Designing a minibinder against 6-carboxy-5,6,7,8-tetrahydropterin synthase

The target is bacterial 6-carboxy-5,6,7,8-tetrahydropterin synthase.

Target sequence: MVIRKLFKFEGAHIVRNCSSHRCRENIHGHSYIVEVFITSDKLDRGYMVMDFVLLDKVKELVDSFDHTYSLWQEESDELKTFVYKYNRRVAEIPVSPSAEGYALLFLYLIDKILQNTEHKNGEGNVQLSSVRVHETATGYAEAFREDLKLVNFNVHNIRFSEAIREEWKNDQWWEGIKIKDKN

Starting binder sequence: GDYSDAAIAIMIFLLGFKGRDEYVDEFLKDLIKFNTKENLERYVEALGKDPKFKKTAKKFEAILKAKQ

Co-folded model of the target and the binder:
Amino acid sequence: MVIRKLFKFEGAHIVRNCSSHRCRENIHGHSYIVEVFITSDKLDRGYMVMDFVLLDKVKELVDSFDHTYSLWQEESDELKTFVYKYNRRVAEIPVSPSAEGYALLFLYLIDKILQNTEHKNGEGNVQLSSVRVHETATGYAEAFREDLKLVNFNVHNIRFSEAIREEWKNDQWWEGIKIKDKN
Amino acid sequence: GDYSDAAIAIMIFLLGFKGRDEYVDEFLKDLIKFNTKENLERYVEALGKDPKFKKTAKKFEAILKAKQ
Repeated sequence: MVIRKLFKFEGAHIVRNCSSHRCRENIHGHSYIVEVFITSDKLDRGYMVMDFVLLDKVKELVDSFDHTYSLWQEESDELKTFVYKYNRRVAEIPVSPSAEGYALLFLYLIDKILQNTEHKNGEGNVQLSSVRVHETATGYAEAFREDLKLVNFNVHNIRFSEAIREEWKNDQWWEGIKIKDKN
Repeated sequence: GDYSDAAIAIMIFLLGFKGRDEYVDEFLKDLIKFNTKENLERYVEALGKDPKFKKTAKKFEAILKAKQ
């Protein structure tokens, strides 16, 4: 059985090494759609894979990127200084913020969130199956569970600015995955 | 909303200035460094279409003309 939850965010960034001059030479933004696909081998006591309310932690993660500059950690110090000077909401990330970069990043982080989610209603083997990120109306990138092998970073390579962290109603989802990632 | 990619980017920065309006002029001057002339003109056009940012659009246009 599969369930899908849809999330949205608006982000600003630069994507280096893309084919378009406009993309690699300019700060730009998109209205993103994030689709999260979750599977299980059985239904819970409520005939659900899991209750969608248990995805509020995933929503808080995605909302951390909403109205946020996504700053690739390999950018120049000059760009980093500019971004922090003019934006209180910054997410420093270890991937270039392409649609594929976001899909891999969310696959990694949401998988960690689900591993830390306690199940008390008879849920089965609840697994993140894939994450799909739409950058435009005509295109998306999808990271499947097997794409976790492409992850060459860990949670400690990801930094949310204080303005973002102060908005979190409960930071246990973030602190929990940092504790379990022993590196 | 229905913003272009240029409008989305600049709106994210401008909304982040809440309570810090003195940075707007400096931001617009610094932004030139990280964008092509063509894209900066797209920013001016996008800002000019939003009633909340028409004054900012005129200011940015003047800054771009002075840099030329």

Every structure and binding outcome here is predicted by computation, and none is measured.

What happens when the binder's first helix takes three edits, aspartate 2 to proline, aspartate 5 to glutamine and glycine 16 to serine? Only Asp5 has steady contacts, with target His28 and the Gly29 backbone. The calculation favors the variant, so it becomes the parent, the design on which further edits are made. Pro2 rests on target Arg22, while Gln5 keeps the backbone bond and trades His28 for His30. The added packing may help, though no edit is tested alone.

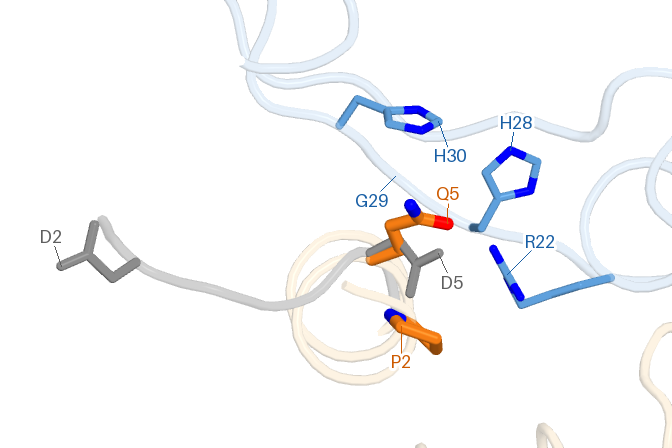
Aspartate 5 to glutamine and aspartate 2 to proline near target Arg22, His28, Gly29 and His30, with old side chains gray, new ones orange and target residues blue. Dashes in these pictures mark polar contacts in a single prediction; some don't hold up in repeat predictions, and the text doesn't count them.

How does threonine 36 to glutamine fare? Thr36, in the loop after the binder's second helix, touches target Glu25 and hydrogen-bonds to Asn26. The variant scores far below the parent, with no reliable placement on the target. Glutamine is also polar, but may reach too far for this close bond.

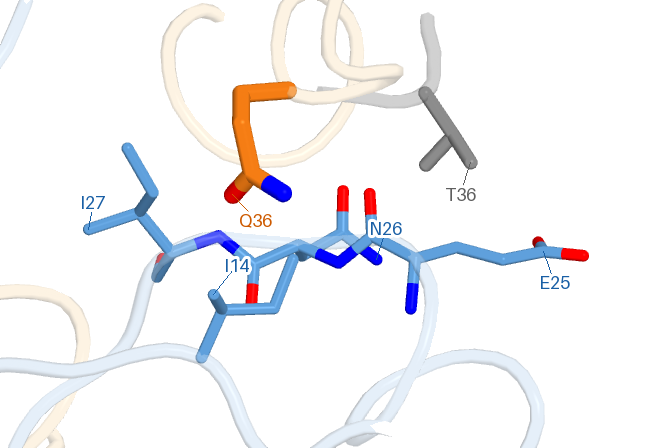
Threonine 36 to glutamine, overlaid on the parent's pose near target Glu25, Asn26 and Ile27.

What about glutamine 5 to arginine, serine 16 to valine, phenylalanine 27 to tyrosine and arginine 42 to glycine? Binder Gln5 meets target Gly29 and His30, Ser16 grazes Tyr86 through Arg88, Phe27 lies against Phe82 and Tyr86, and Arg42 sits near Arg22. The calculation strongly disfavors the set and finds no convincing complex. A hydroxyl on binder Phe27 might disturb its aromatic packing, but any of the four could be responsible.

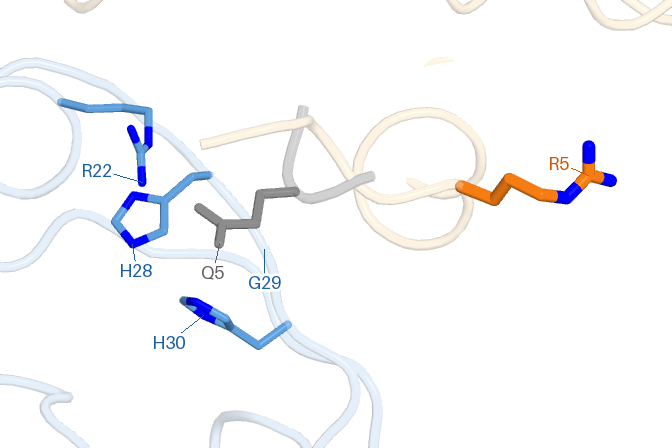
Glutamine 5 to arginine, overlaid on the parent's pose near target Arg22, His28 and His30.

Do isoleucine 8 to leucine, arginine 20 to tyrosine and tyrosine 23 to asparagine matter? Binder Ile8 covers target Gly29 and His30, while Arg20 and Tyr23 only brush target Arg88 and Tyr86, respectively. The variant scores about level with the parent, which stays. Leu8 keeps both contacts and adds target Glu10, Tyr20 makes no lasting contact, and Asn23 remains peripheral. Similar hydrophobic bulk seems to suffice at position 8.

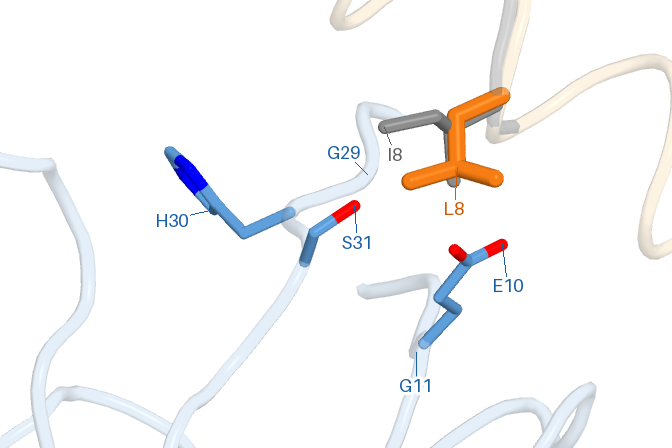
Isoleucine 8 to leucine beside target Glu10, Gly29 and His30.

What does phenylalanine 27 to aspartate do alone? This ring on the binder's second helix presses against target Phe82 and Tyr86. The modelled interaction gets much weaker, and no dependable pose remains. The likely cause is replacing a broad nonpolar surface with a small charge that is costly to bury.

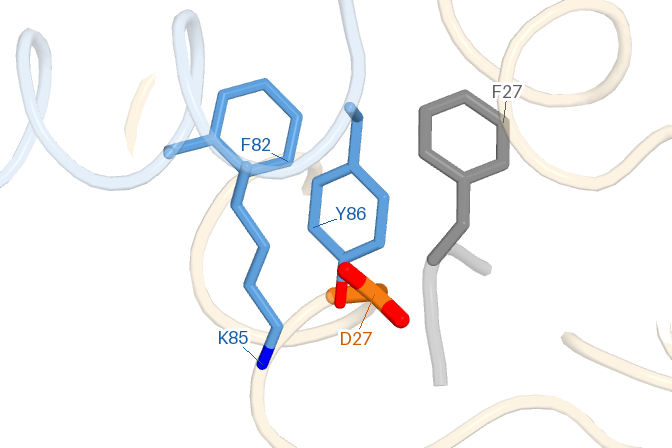
Phenylalanine 27 to aspartate, overlaid on the parent's pose near target Phe82, Lys85 and Tyr86.

How do proline 2 to isoleucine, leucine 15 to valine and threonine 36 to isoleucine compare? Binder Pro2 contacts target Arg22, Leu15 skims His67, and Thr36 bonds to Asn26. The variant scores below the parent. Ile2 and Val15 make less contact, and Ile36 keeps its backbone bond but cannot hydrogen-bond through its side chain. Each loss could contribute.

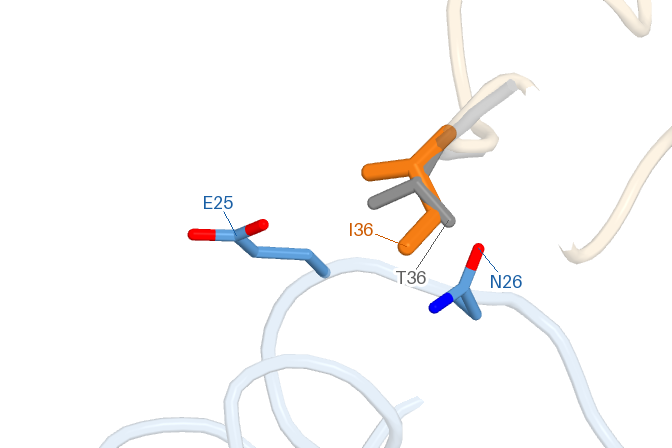
Threonine 36 to isoleucine beside target Glu25 and Asn26.

What follows from phenylalanine 13 to leucine, phenylalanine 17 to tyrosine and tyrosine 43 to glutamate? Binder Phe13 nestles among target Ile27, Tyr69, Phe82, Tyr86 and Asn87. Binder Phe17 touches target Tyr86, and Tyr43 bonds to the target's Ile27 backbone. The set is heavily disfavored by the calculation. The pose shifts, leaving Leu13 grazing target His67, Tyr17 against His67 and Arg89, and Glu43 without a partner. Losing the ring at position 13 is a plausible cause, though it is not isolated.

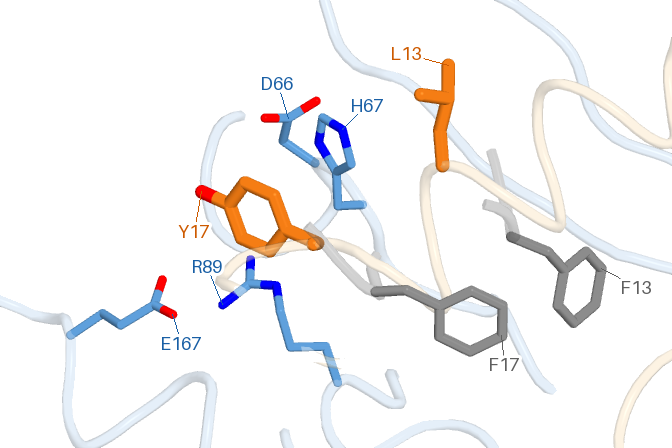
Phenylalanine 13 to leucine and phenylalanine 17 to tyrosine near target His67 and Arg89, with the old binder overlaid on the new pose.

What is the effect of leucine 31 to asparagine? Leu31, on the binder's second helix, leans on target Phe82. The modelled interaction gets weaker. Asn31 still reaches that ring, but a polar amide is probably a poorer partner for it than a hydrocarbon.

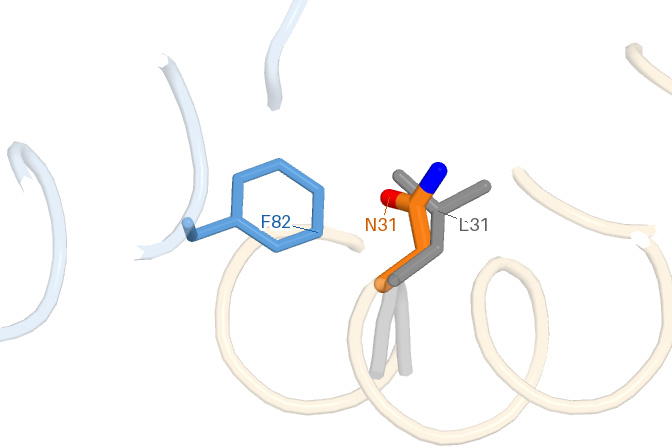
Leucine 31 to asparagine beside target Phe82.

How does threonine 36 to aspartate turn out? Binder Thr36 touches target Glu25 and bonds to Asn26 through both backbone and side chain. The variant scores above the parent and replaces it. Asp36 retains both bonds and gives up the packing against Glu25, while binder Ser16 settles against target Asn87. A short hydrogen-bond acceptor seems to suit this site better than long glutamine or nonpolar isoleucine, although the contacts do not clearly explain its advantage over threonine.

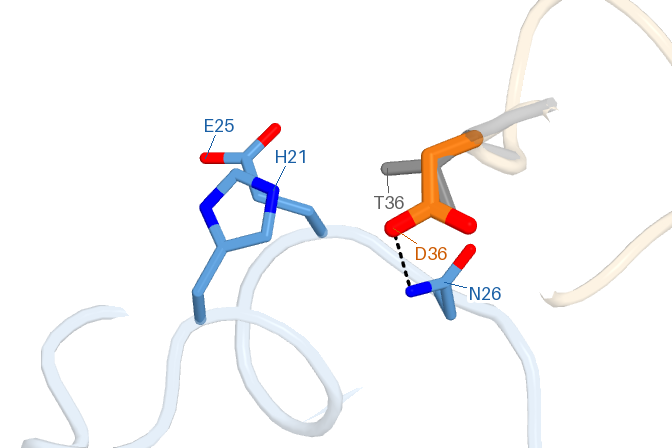
Threonine 36 to aspartate beside target His21, Glu25 and Asn26.

What comes of proline 2 to tyrosine, serine 16 to tyrosine, glutamate 26 to valine and leucine 31 to tryptophan? Binder Pro2 meets target Arg22, Ser16 contacts Asn87 and the Arg88 backbone, Glu26 forms a salt bridge with Lys85, and Leu31 touches Phe82. The variant falls far below the parent in score and has no credible pose. Three bulky rings may crowd the interface, and valine cannot form the salt bridge.

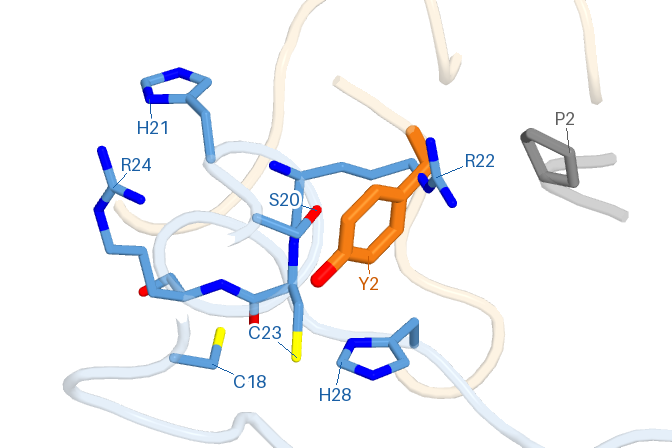
Proline 2 to tyrosine, overlaid on the parent's pose near target His21, Arg22 and His28.

And phenylalanine 17 to tyrosine, glutamate 26 to valine, leucine 31 to arginine and phenylalanine 34 to tyrosine? The first three binder residues contact target Tyr86, Lys85 and Phe82, respectively, while Phe34 fits among target Ile27, Glu78, Leu79 and Phe82. The calculation disfavors this combination by a wide margin and cannot place it with confidence. Adding a charge and hydroxyls to a largely nonpolar patch may be the trouble.

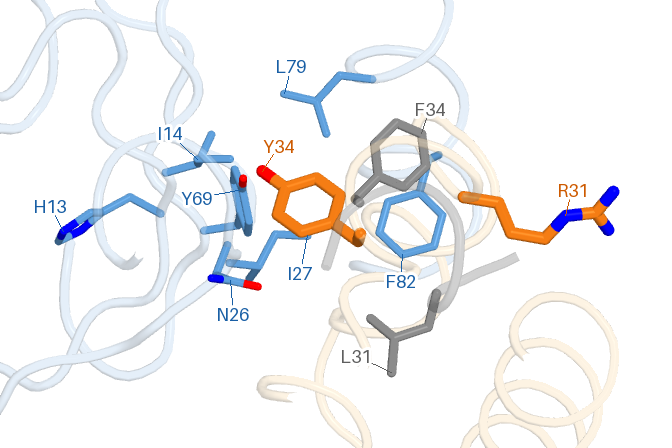
Phenylalanine 34 to tyrosine and leucine 31 to arginine, overlaid on the parent's pose near target Ile27, Leu79 and Phe82.

Where do glutamine 5 to glutamate, arginine 42 to tyrosine, glutamate 45 to lysine and isoleucine 63 to valine lead? Binder Gln5 lies on target Gly29 and His30, Arg42 brushes Arg22, and the other two have no steady target contact. The modelled interaction is weaker than the parent's. Glu5 gains a salt bridge to target Arg22, but binder Pro2, Phe13 and Ser16 lose packing on target Arg22, Ile27 and Asn87, respectively. Those losses may outweigh the new charge pair.

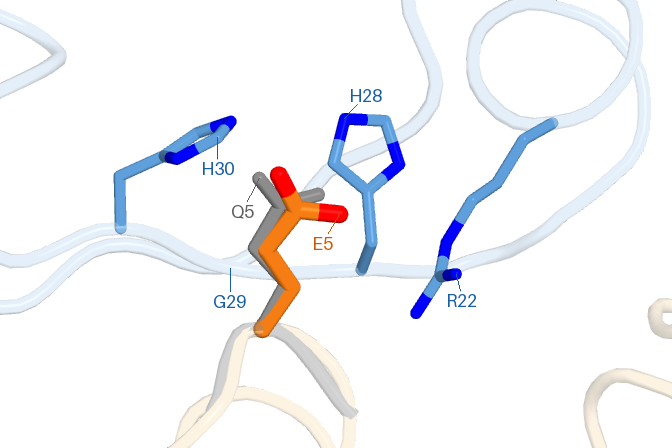
Glutamine 5 to glutamate beside target Arg22, Gly29 and His30.

How do phenylalanine 17 to leucine, glutamate 22 to histidine and lysine 37 to isoleucine fare? Of these binder residues, only Phe17 steadily touches the target, at Tyr86. The variant scores far below the parent, and its placement is uncertain. The contacts do not reveal why.

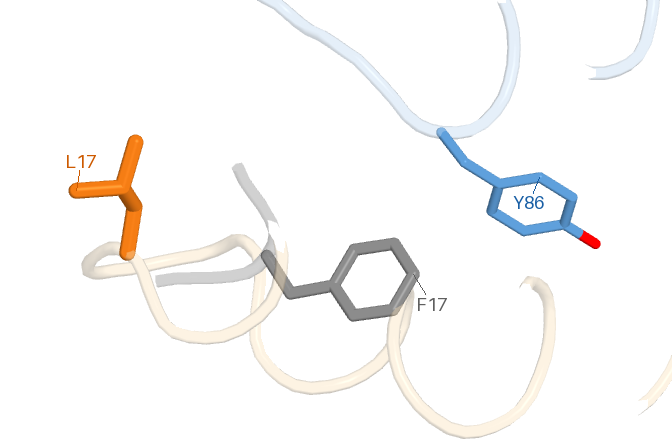
Phenylalanine 17 to leucine, overlaid on the parent's pose near target Tyr86.

What happens with serine 4 to arginine, leucine 15 to arginine, lysine 18 to glutamate and tyrosine 43 to methionine? Binder Ser4 and Lys18 have no regular partners, Leu15 skims target His67, and Tyr43 bonds to the target's Ile27 backbone. The modelled interaction gets stronger, and all four edits are carried forward. Arg4 forms a salt bridge with target Glu10 and a hydrogen bond with Ser31, while Arg15 lies along target His67 and bonds to it. Glu18 stays unengaged, and Met43 loses the tyrosine's bond. The long arginines probably help by reaching polar groups beyond the old side chains' range.

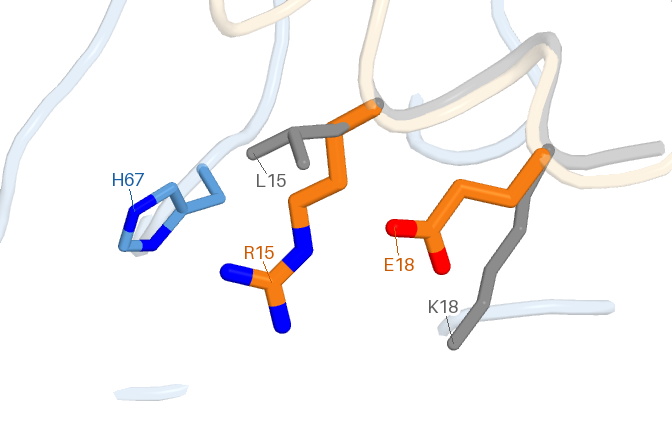
Leucine 15 to arginine and lysine 18 to glutamate near target His67.

What about phenylalanine 17 to leucine, tyrosine 23 to arginine, valine 24 to isoleucine and glutamate 26 to aspartate? Binder Phe17 rests on target Tyr86, Tyr23 brushes it, Val24 has no steady contact, and Glu26 pairs with target Lys85. The calculation favors this variant, making it the new parent. Leu17 still meets target Tyr86, Arg23 only grazes the target, and Ile24 stays clear. Asp26 loses the salt bridge, but its backbone and that of binder Phe27 now bond to target Tyr86, which may explain the gain. Leucine 17, part of an earlier disfavored set, is evidently tolerated here.

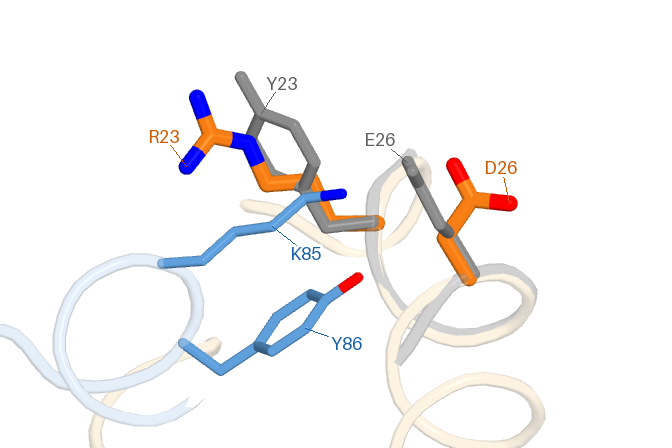
Glutamate 26 to aspartate and tyrosine 23 to arginine beside target Lys85 and Tyr86.

What results from serine 16 to glutamate, aspartate 30 to leucine, asparagine 35 to serine and arginine 42 to aspartate? Binder Ser16 and Asn35 bond to the backbones of target Arg88 and Ile27, respectively. Binder Asp30 pairs with target Lys85 and bonds to Tyr86, while Arg42 skims Arg22. The modelled interaction becomes far weaker. Glu16 and Leu30 still lie against the target, Ser35 and Asp42 hardly reach it, and all those polar links disappear. Nonpolar contact apparently cannot make up for them.

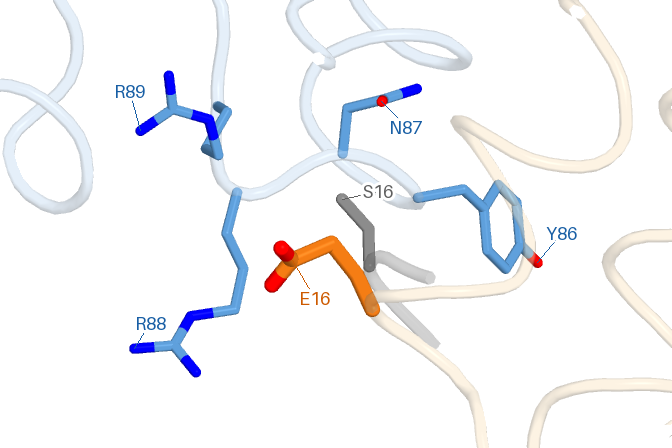
Serine 16 to glutamate beside target Tyr86, Asn87 and Arg88.

How do alanine 9 to valine, isoleucine 12 to valine and arginine 23 to glutamine compare? Binder Ala9 sits against target Ile27 and His28, Ile12 covers Gly11, Ala12 and His67, and Arg23 brushes Lys85 and Tyr86. The variant scores far below the parent. All three keep their neighbors, but binder Pro2 loses target Arg22 and Phe13 loses target Ile27. The larger Val9 may nudge the helix outward, though these contacts only partly explain such a drop.

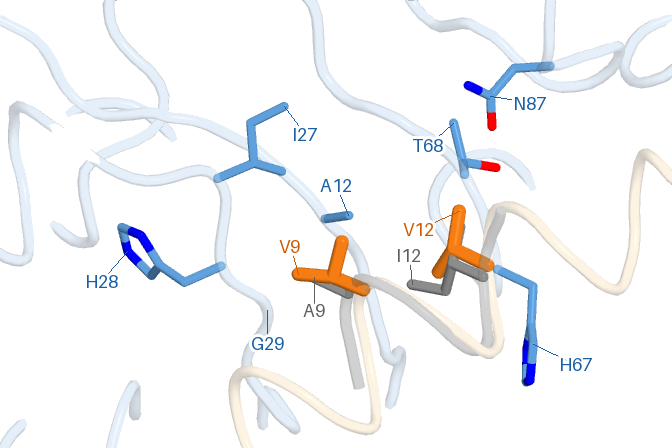
Isoleucine 12 to valine and alanine 9 to valine near target Ala12, Ile27, His28 and His67.

The best design overall is the parent from the fifteenth trial, which combines the edits of trials 1, 9, 14 and 15. It scores far above the starting binder, and its interface is predicted with confidence.

Final binder sequence: GPYRQAAIAIMIFLRSLEGRDERIDDFLKDLIKFNDKENLERMVEALGKDPKFKKTAKKFEAILKAKQ

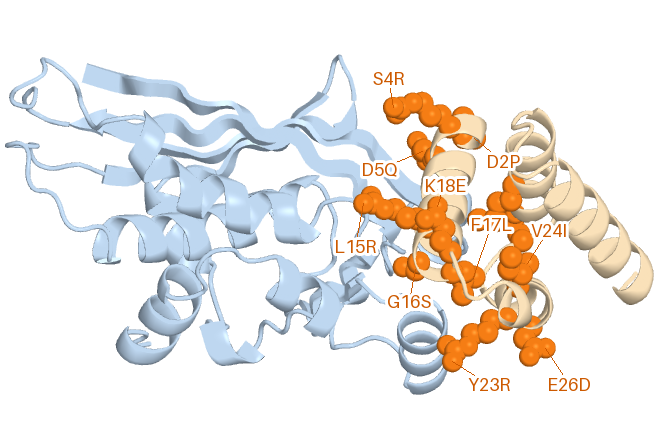
The final complex, with the target pale blue, the binder pale orange and side chains that differ from the start as orange spheres.

The predictions favor a nonpolar core, with binder Phe13, Phe27, Leu31 and Phe34 covering the patch formed by target Ile27, Phe82 and Tyr86. Single edits support this at positions 27 and 31, while the evidence at 13 and 34 comes from grouped edits. The first helix fits with small Ala9 and Ser16 and aliphatic side chains at 8 and 12, and leucine suffices at 17.

Around this core, the calculation favors well-placed polar groups: binder Asp36 for target Asn26, Asp30 for Lys85 and Tyr86, Asn35 for the Ile27 backbone, and arginines at 4 and 15 for Glu10 and His67. Of these, only Asp36 is tested alone. The predictions argue against polar or charged replacements in the core, long or nonpolar side chains at 36 and, more tentatively, extra bulk at 9 and 16.